# Fitting a nanobody to an Amphi-Trp domain

How can a binder grip a surface where a β-strand lies beside a helix and oily side chains mingle with polar ones? Covering hydrophobic groups is favorable, but any polar group stripped of water needs a new partner. An Amphi-Trp domain-containing protein from Pseudonocardiaceae poses this problem. All structures and outcomes here are computed, and real binding may differ.

Target sequence: MTEQEFAMLVHEVAHEEAPRLFAIVEEYGEQESVRVAGYGVAFEDRAEVSSVEGGFHLSSQSAENARTLFELSSRSAGTRRAHVVWLDGAGSGVAG

Starting nanobody: QVQLQESGGGLVQAGGSLRLSCAVSGSGADLPNVGWYRQAPGKQREFVASIFEDGALIYRDSVKGRFTISRDNAKNTVYLQMNSLKPEDTAVYYCNANVSLFGWMVDGDDYWGQGTQVTVSS

The two are predicted to dock like this:
Amino acid sequence: MTEQEFAMLVHEVAHEEAPRLFAIVEEYGEQESVRVAGYGVAFEDRAEVSSVEGGFHLSSQSAENARTLFELSSRSAGTRRAHVVWLDGAGSGVAG
Amino acid sequence: QVQLQESGGGLVQAGGSLRLSCAVSGSGADLPNVGWYRQAPGKQREFVASIFEDGALIYRDSVKGRFTISRDNAKNTVYLQMNSLKPEDTAVYYCNANVSLFGWMVDGDDYWGQGTQVTVSS
Repeated sequence: MTEQEFAMLVHEVAHEEAPRLFAIVEEYGEQESVRVAGYGVAFEDRAEVSSVEGGFHLSSQSAENARTLFELSSRSAGTRRAHVVWLDGAGSGVAG
Repeated sequence: QVQLQESGGGLVQAGGSLRLSCAVSGSGADLPNVGWYRQAPGKQREFVASIFEDGALIYRDSVKGRFTISRDNAKNTVYLQMNSLKPEDTAVYYCNANVSLFGWMVDGDDYWGQGTQVTVSS
């Protein structure tokens, strides 16, 4: 195996096993304003999220579970809903 | 009607370890969500770590990698293992079962016990 072939293999393995990148976006009011509360990666059986503010880290079973925890944890600050926004959704779709 | 009691505090040297316990009673078969908080003299109470019924974990960034929160459902107890302790970790530590345990927020003032003192000397 050449160095070039090995370098390609390294990149292929990384892409093949990559978790999905996402943000947690908090909605305030009824569609009045939004704020990114955290960024994270979702694996098959867990999600890892770093907060944008507040200096904390969340480990949960999924992006949806993380969304729920952010939503509940910010309710008293006025959050109406939290959303998962997938950031890796470009480019490699079925139609392509 | 959930009751929580902290224990396991003490005096340790910097770099040392302590394990705090939060004994939970009155929760029936399910352990509630539990958070650890701390308050140093003259400072506001701050979030440390929490564990949720579904296994989700939250850590304050300043303790992540040094502290580990866990639960033992058979003993109805939540633990906070504190390693690599620093003088700035000196505080009274509290556990609380309010599921609005928003460690980045002040929401959690409803029911606080006496806590357990942790003192880290240099």

Numbering is sequential along each chain, with no antibody scheme. Target residues are always labelled as such; all others belong to the binder.

The site includes the target's strand from F56 to S60 and the target's helical N65, L69, F70, L72 and S73. The binder's CDR2 loop runs along the strand, while CDR3 reaches toward the helix. Each candidate is made from, and compared with, the current lead, initially the starting nanobody.

## Candidate 1

Problem: D54 hydrogen-bonds to target Q61 and N65, A56 rests on target S60, and Y59 pairs backbones with target H57. D107 in CDR3 has no steady partner. What does D54N/A56F/Y59D/D107T do?

Solution: Predicted affinity decreases sharply, and no reliable pose emerges. A phenyl ring may be too bulky beside target S60, though any of the substitutions could contribute.

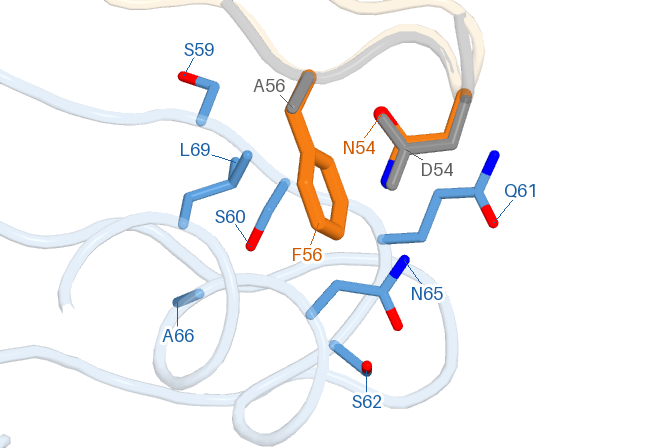
A56F and D54N overlaid on the earlier pose near target S60, Q61 and N65, with old side chains gray, new ones orange and target residues blue. Throughout, dashed lines are the polar contacts of just the one model drawn; the description keeps to bonds found in a majority of the models.

## Candidate 2

Problem: A56 lies against target S60, while L101 and D110 in CDR3 make no lasting contact. How does A56S/L101V/D110G fare?

Solution: The modelled interface improves, and this becomes the current lead. S56 keeps the packing and adds a hydrogen bond to target S60, V101 grazes target S73, and G110 stays unengaged. The small hydroxyl partner plausibly helps, although its effect is not isolated.

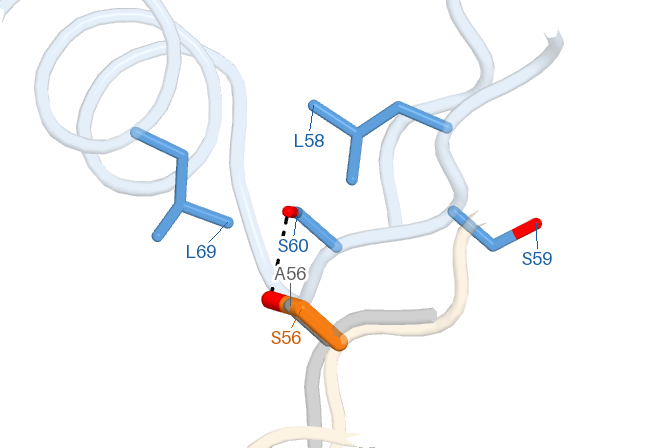
A56S beside target S59 and S60.

## Candidate 3

Problem: S56 bonds to target S60, L57 and Y59 pair backbones with target S59 and H57, and I58 packs against target F56 and L58. What follows from S56G/L57P/I58M/Y59F?

Solution: The candidate is predicted to bind far worse, with no dependable pose. Proline lacks the amide hydrogen used in strand pairing and glycine removes the hydroxyl, so both could loosen CDR2.

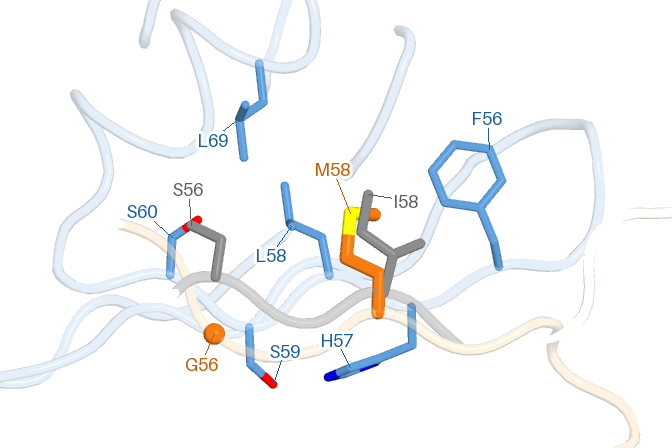
I58M and S56G overlaid on the earlier pose near target F56, L58 and S60.

## Candidate 4

Problem: F52 contacts target L69, D54 has a backbone hydrogen bond with target Q61, L57 pairs with target S59, and F102 meets target S73. What about F52W/D54V/L57S/F102Y?

Solution: Predicted affinity is much lower. Yet those contacts survive, and Y102 adds a hydrogen bond to target E26 and packing on target F56 and S74. The contacts do not explain the loss.

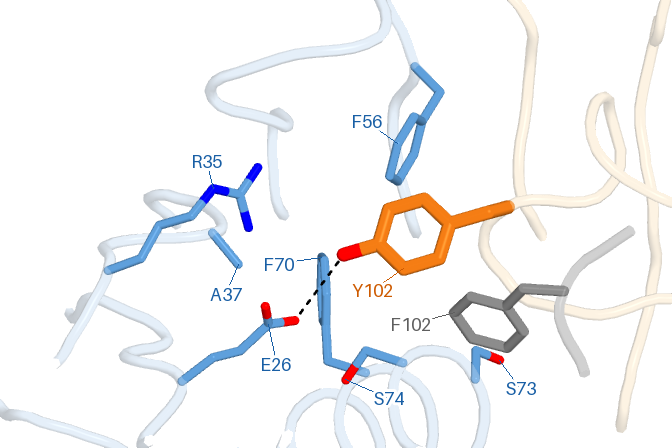
F102Y among target E26, F56, S73 and S74.

## Candidate 5

Problem: Y59 pairs with target H57, V101 brushes target S73, and M105 has no regular partner. What is the effect of Y59P/V101N/M105N?

Solution: The modelled interface deteriorates severely, leaving the pose uncertain. Proline probably disrupts the backbone pairing, though the new asparagines may also matter.

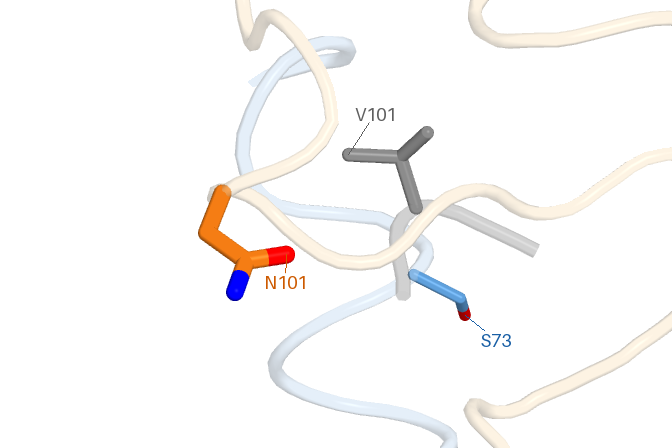
V101N overlaid on the earlier pose near target S73.

## Candidate 6

Problem: I58 packs against target F56 and L58, and W104 also leans on target F56. How does I58L/W104G compare?

Solution: Predicted affinity increases, making this the current lead. The pose shifts: binder L58 packs on target L58, G104 makes no steady contact, V101 gains target F70, and F102 leaves target S73. Removing the bulky indole may let CDR3 settle differently, but leucine's shape could equally contribute.

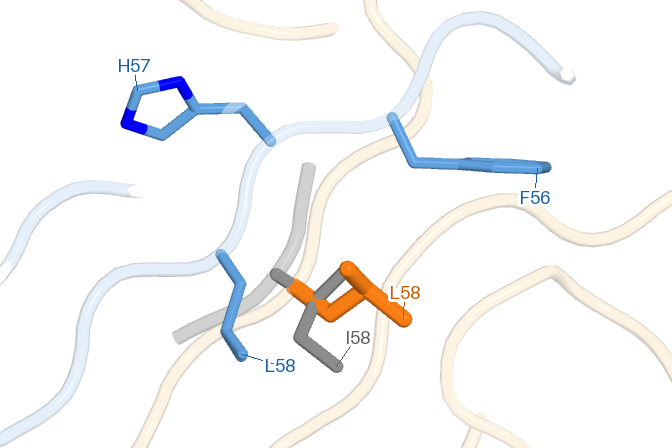
I58L beside target F56, H57 and L58.

## Candidate 7

Problem: D54 now only skims target Q61, N65 and L69. L57 pairs with target S59, S100 grazes target S73, and V106 is unengaged. What comes of D54T/L57S/S100A/V106I?

Solution: The set is predicted to impair binding greatly. S57 keeps the pairing and T54 forms a backbone hydrogen bond with target Q61, but A100 and I106 find no partner. The pose moves and V101 loses target F70, which may account for part of the cost.

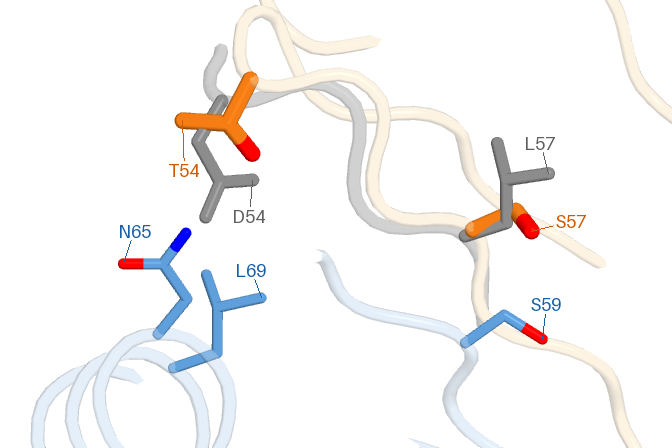
L57S and D54T near target S59, N65 and L69.

## Candidate 8

Problem: F52 covers target L69 and L72, Y59 pairs with target H57, and S100 lightly meets target S73. Where does F52M/Y59E/S100Y lead?

Solution: Predicted affinity decreases. In a shifted pose, E59 keeps the pairing, M52 contacts target N65, T68 and L69, and Y100 hydrogen-bonds to target T68. N33, Y37 and F47 also reach the helix. These gains apparently cannot offset losing the S56 bond to target S60 and the V101 contact with target F70.

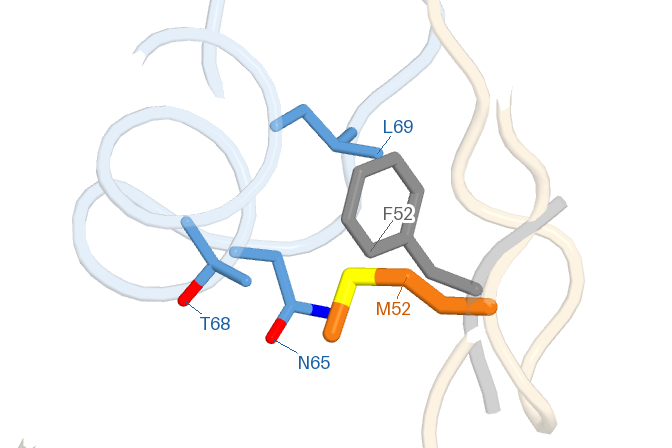
F52M near target N65, T68 and L69, with the old binder overlaid on the new pose.

## Candidate 9

Problem: Y59 pairs with target H57, V101 packs on target L69 and F70, and V106 has no steady contact. What does Y59L/V101Y/V106F change?

Solution: Predicted affinity is essentially unchanged, so the current lead stays. L59 preserves the pairing, which needs no aromatic ring, and F106 is unengaged. As the pose shifts, Y101 only brushes target S73, while F102 regains that residue, perhaps compensating.

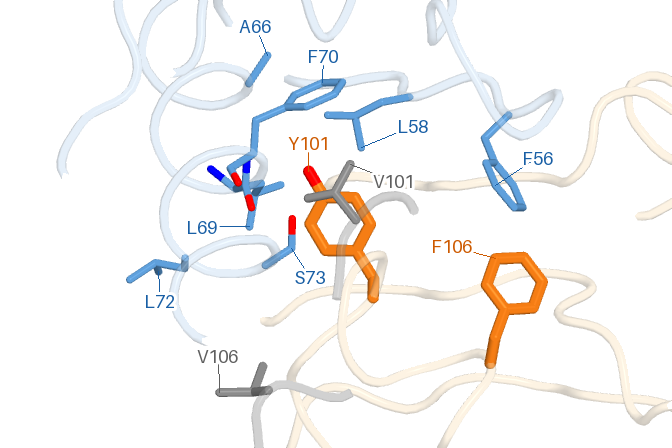
V101Y and V106F with target L69, F70 and S73.

## Candidate 10

Problem: Binder L58 meets target L58, Y59 pairs with target H57, and F102 nestles against target A37, S51, F56 and F70. How does L58Y/Y59F/F102N perform?

Solution: Predicted affinity falls steeply, and no convincing pose remains. Tyrosine may crowd the strand, while asparagine offers the target's aromatic rings little hydrophobic cover.

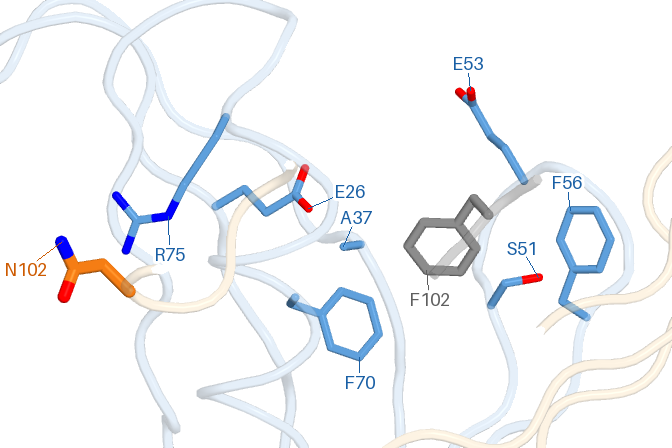
F102N overlaid on the earlier pose among target A37, S51, F56 and F70.

## Candidate 11

Problem: S56 hydrogen-bonds to target S60, and binder L58 packs on target L58. What happens with S56T/L58P?

Solution: The pair is predicted to impair binding severely, and the model cannot place the binder confidently. Threonine retains a hydroxyl but adds a branch, and proline probably distorts the paired strand.

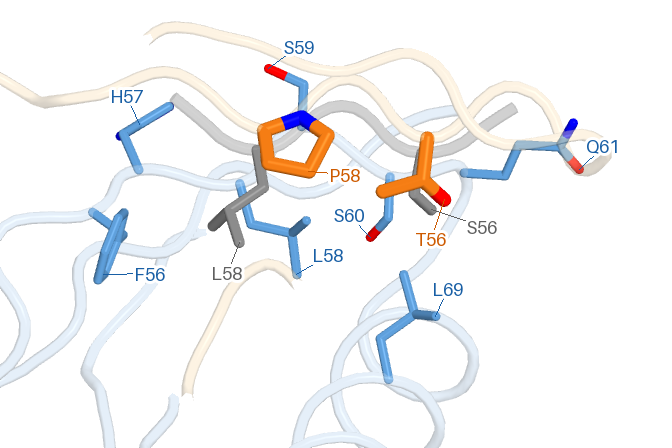
S56T and L58P near target L58, S59 and S60.

## Candidate 12

Problem: F52 lies on target L69 and L72, while D54 skims target Q61, N65 and L69. What does F52K/D54H bring?

Solution: The modelled interface deteriorates greatly, with no settled pose. Lysine's charge likely suits the target's leucines poorly, although histidine's share is unknown.

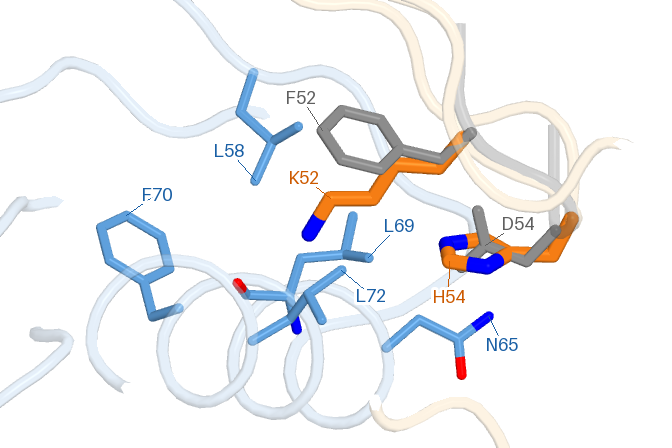
F52K and D54H overlaid on the earlier pose near target N65, L69 and L72.

## Candidate 13

Problem: Binder L58 contacts target L58, and F102 contacts target A37, S51, F56 and F70. G103 and M105 lack steady partners. How does L58N/F102S/G103L/M105G fare?

Solution: This candidate is predicted to bind much worse and has no trustworthy pose. Making both hydrophobic contact residues polar probably costs more than the added leucine can supply here.

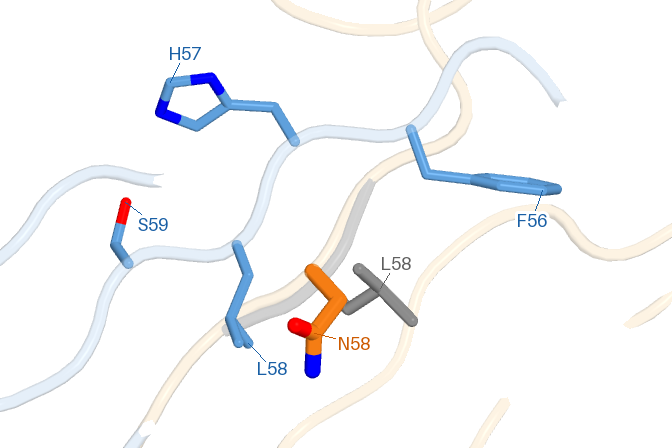
L58N overlaid on the earlier pose beside target F56 and L58.

## Candidate 14

Problem: F102 packs against target A37, S51, F56 and F70, while neighboring G103 has no steady contact. What results from F102M/G103V?

Solution: Predicted affinity stays about level, and the current lead is kept. M102 lies on target S73, and V103 takes up target F56. The job of covering that ring seems transferable between neighboring loop positions.

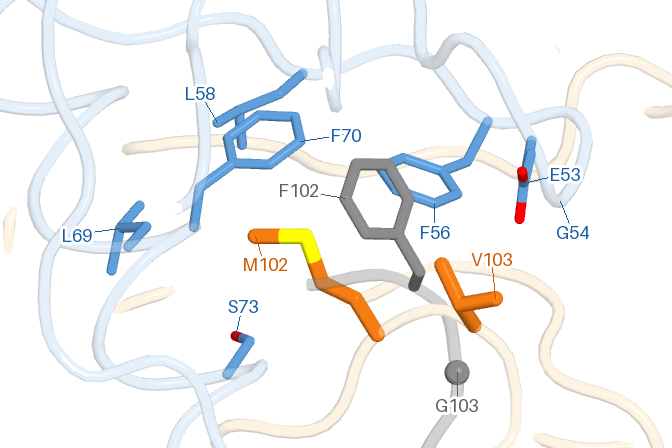
F102M and G103V near target F56, F70 and S73.

## Candidate 15

Problem: S56 bonds to target S60, V101 packs on target L69 and F70, and V106 is unengaged. What does S56V/V101I/V106L do?

Solution: Predicted affinity is far lower, and the pose becomes unreliable. Valine cannot replace serine's side-chain hydrogen bond and, like threonine, branches close to the backbone. The CDR3 substitutions may contribute too.

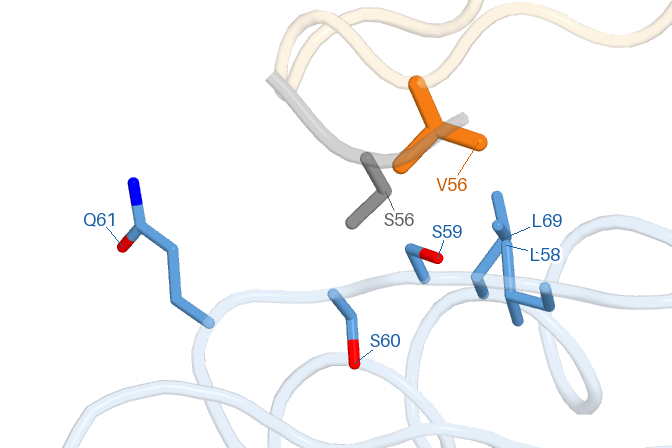
S56V beside target L58, S59 and S60.

## Candidate 16

Problem: L57 pairs backbones with target S59, and binder L58 packs on target L58. How does L57V/L58N compare?

Solution: The modelled interface deteriorates markedly. V57 keeps the pairing in a shifted pose, while N58 hydrogen-bonds to the backbone of target H57. That polar contact appears to be a poor trade for leucine against leucine.

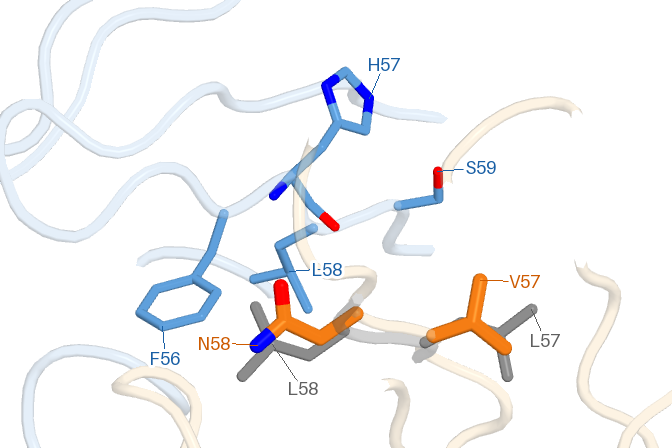
L58N and L57V along target F56, H57, L58 and S59.

## Candidate 17

Problem: Binder L58 touches target L58, and F102 touches target A37, S51, F56 and F70. V99 and M105 make no lasting contact. What follows from L58A/V99E/F102S/M105G?

Solution: Predicted affinity drops drastically, with no credible pose. Shrinking L58 and F102 likely leaves the target's hydrophobic surface uncovered, and the new charge at 99 might disturb the loop.

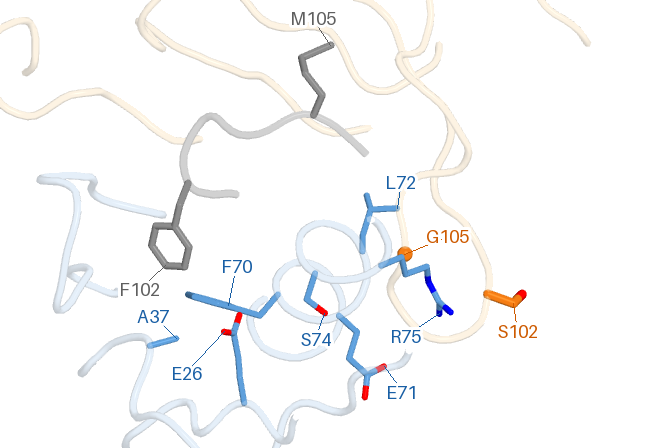
F102S and M105G overlaid on the earlier pose near target A37, F70 and L72.

## Candidate 18

Problem: S100 grazes target S73, and F102 packs on target A37, S51, F56 and F70. E53 and G103 have no steady partners. What is the effect of E53S/S100T/F102T/G103L?

Solution: The candidate is predicted to bind better and becomes the current lead. The pose shifts, and L103 packs on target F56, L69, F70 and S73, with a backbone hydrogen bond to that serine. T102 just brushes target S73, S53 and T100 are unengaged, and V101 exchanges target F70 for L72.

L103 seems to take over the hydrophobic role of F102. Since G103L also appears in candidate 13, its value probably depends on context, such as retaining binder L58.

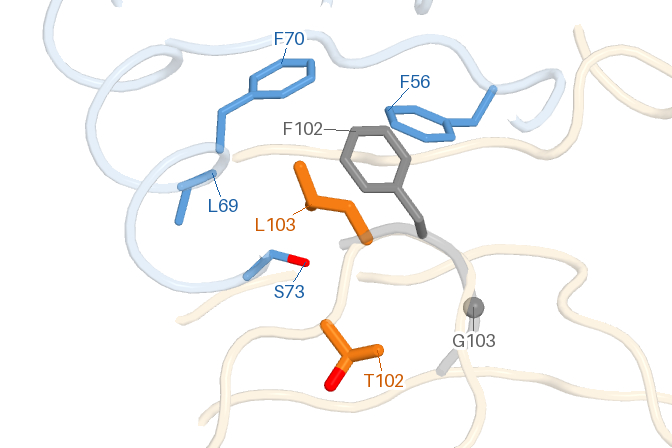
G103L and F102T near target F56, L69, F70 and S73, with the old binder overlaid on the new pose.

## Candidate 19

Problem: S56 packs on and hydrogen-bonds to target S60, while T102 lightly touches target S73. What comes of S56H/T102N?

Solution: Predicted affinity is much lower. H56 bonds to target S60 and the backbone of target N65, also packing on target L58 and L69. N102 skims target S73, S74, S76 and A77, but V101 loses target L72. The larger histidine may strain the fit, though the contacts give no clear explanation.

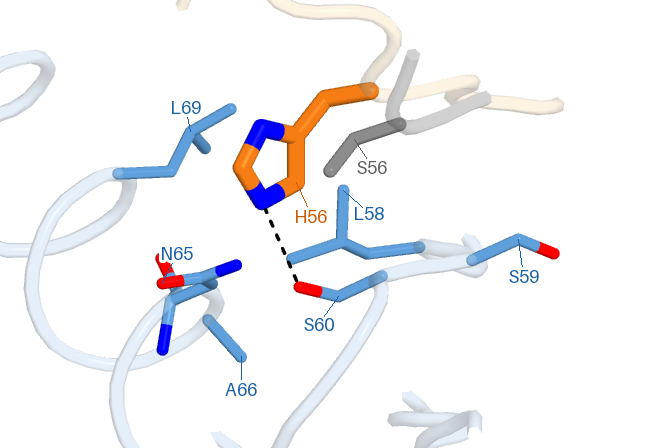
S56H among target L58, S60, N65 and L69.

## The resulting design

Candidate 18 is the overall best, with a confidently modelled interface and far higher predicted affinity than the start. It carries A56S/L101V/D110G, I58L/W104G and E53S/S100T/F102T/G103L.

Final sequence: QVQLQESGGGLVQAGGSLRLSCAVSGSGADLPNVGWYRQAPGKQREFVASIFSDGSLLYRDSVKGRFTISRDNAKNTVYLQMNSLKPEDTAVYYCNANVTVTLGMVDGDGYWGQGTQVTVSS

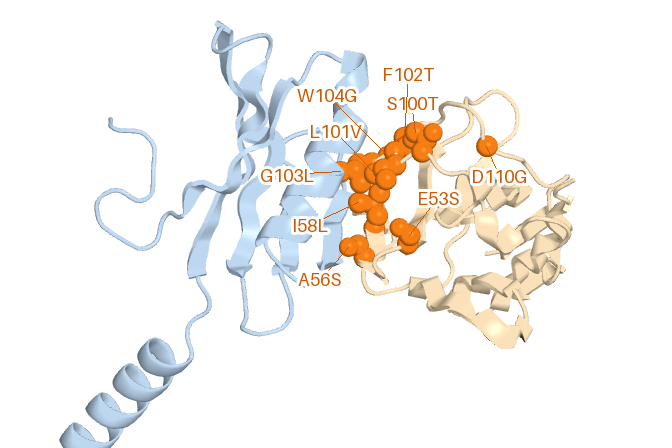
The final complex, with the target pale blue, the binder pale orange and side chains that differ from the start as orange spheres.

## What this target wants

Along the target's strand, the predictions favor backbone pairing: L57 with target S59, Y59 with target H57, and framework D61 with target G55. Framework K64 adds packing on target H57. Position 56 does best with a small, unbranched serine that bonds to target S60, and position 58 with leucine against target F56 and L58.

At the helix, the predictions favor hydrophobic cover: F52 on target L69, V101 on target L69, L72 and S73, and L103 bridging target F56, L69 and F70. With L103 in place, position 102 can be small and polar.

They disfavor proline at 57 to 59, bulk or branching at 56, a polar or shortened residue at 58, lysine at 52, and removing F102 without a hydrophobic replacement nearby. Because substitutions always come in groups, these preferences remain inferences, and added contacts alone do not ensure higher predicted affinity.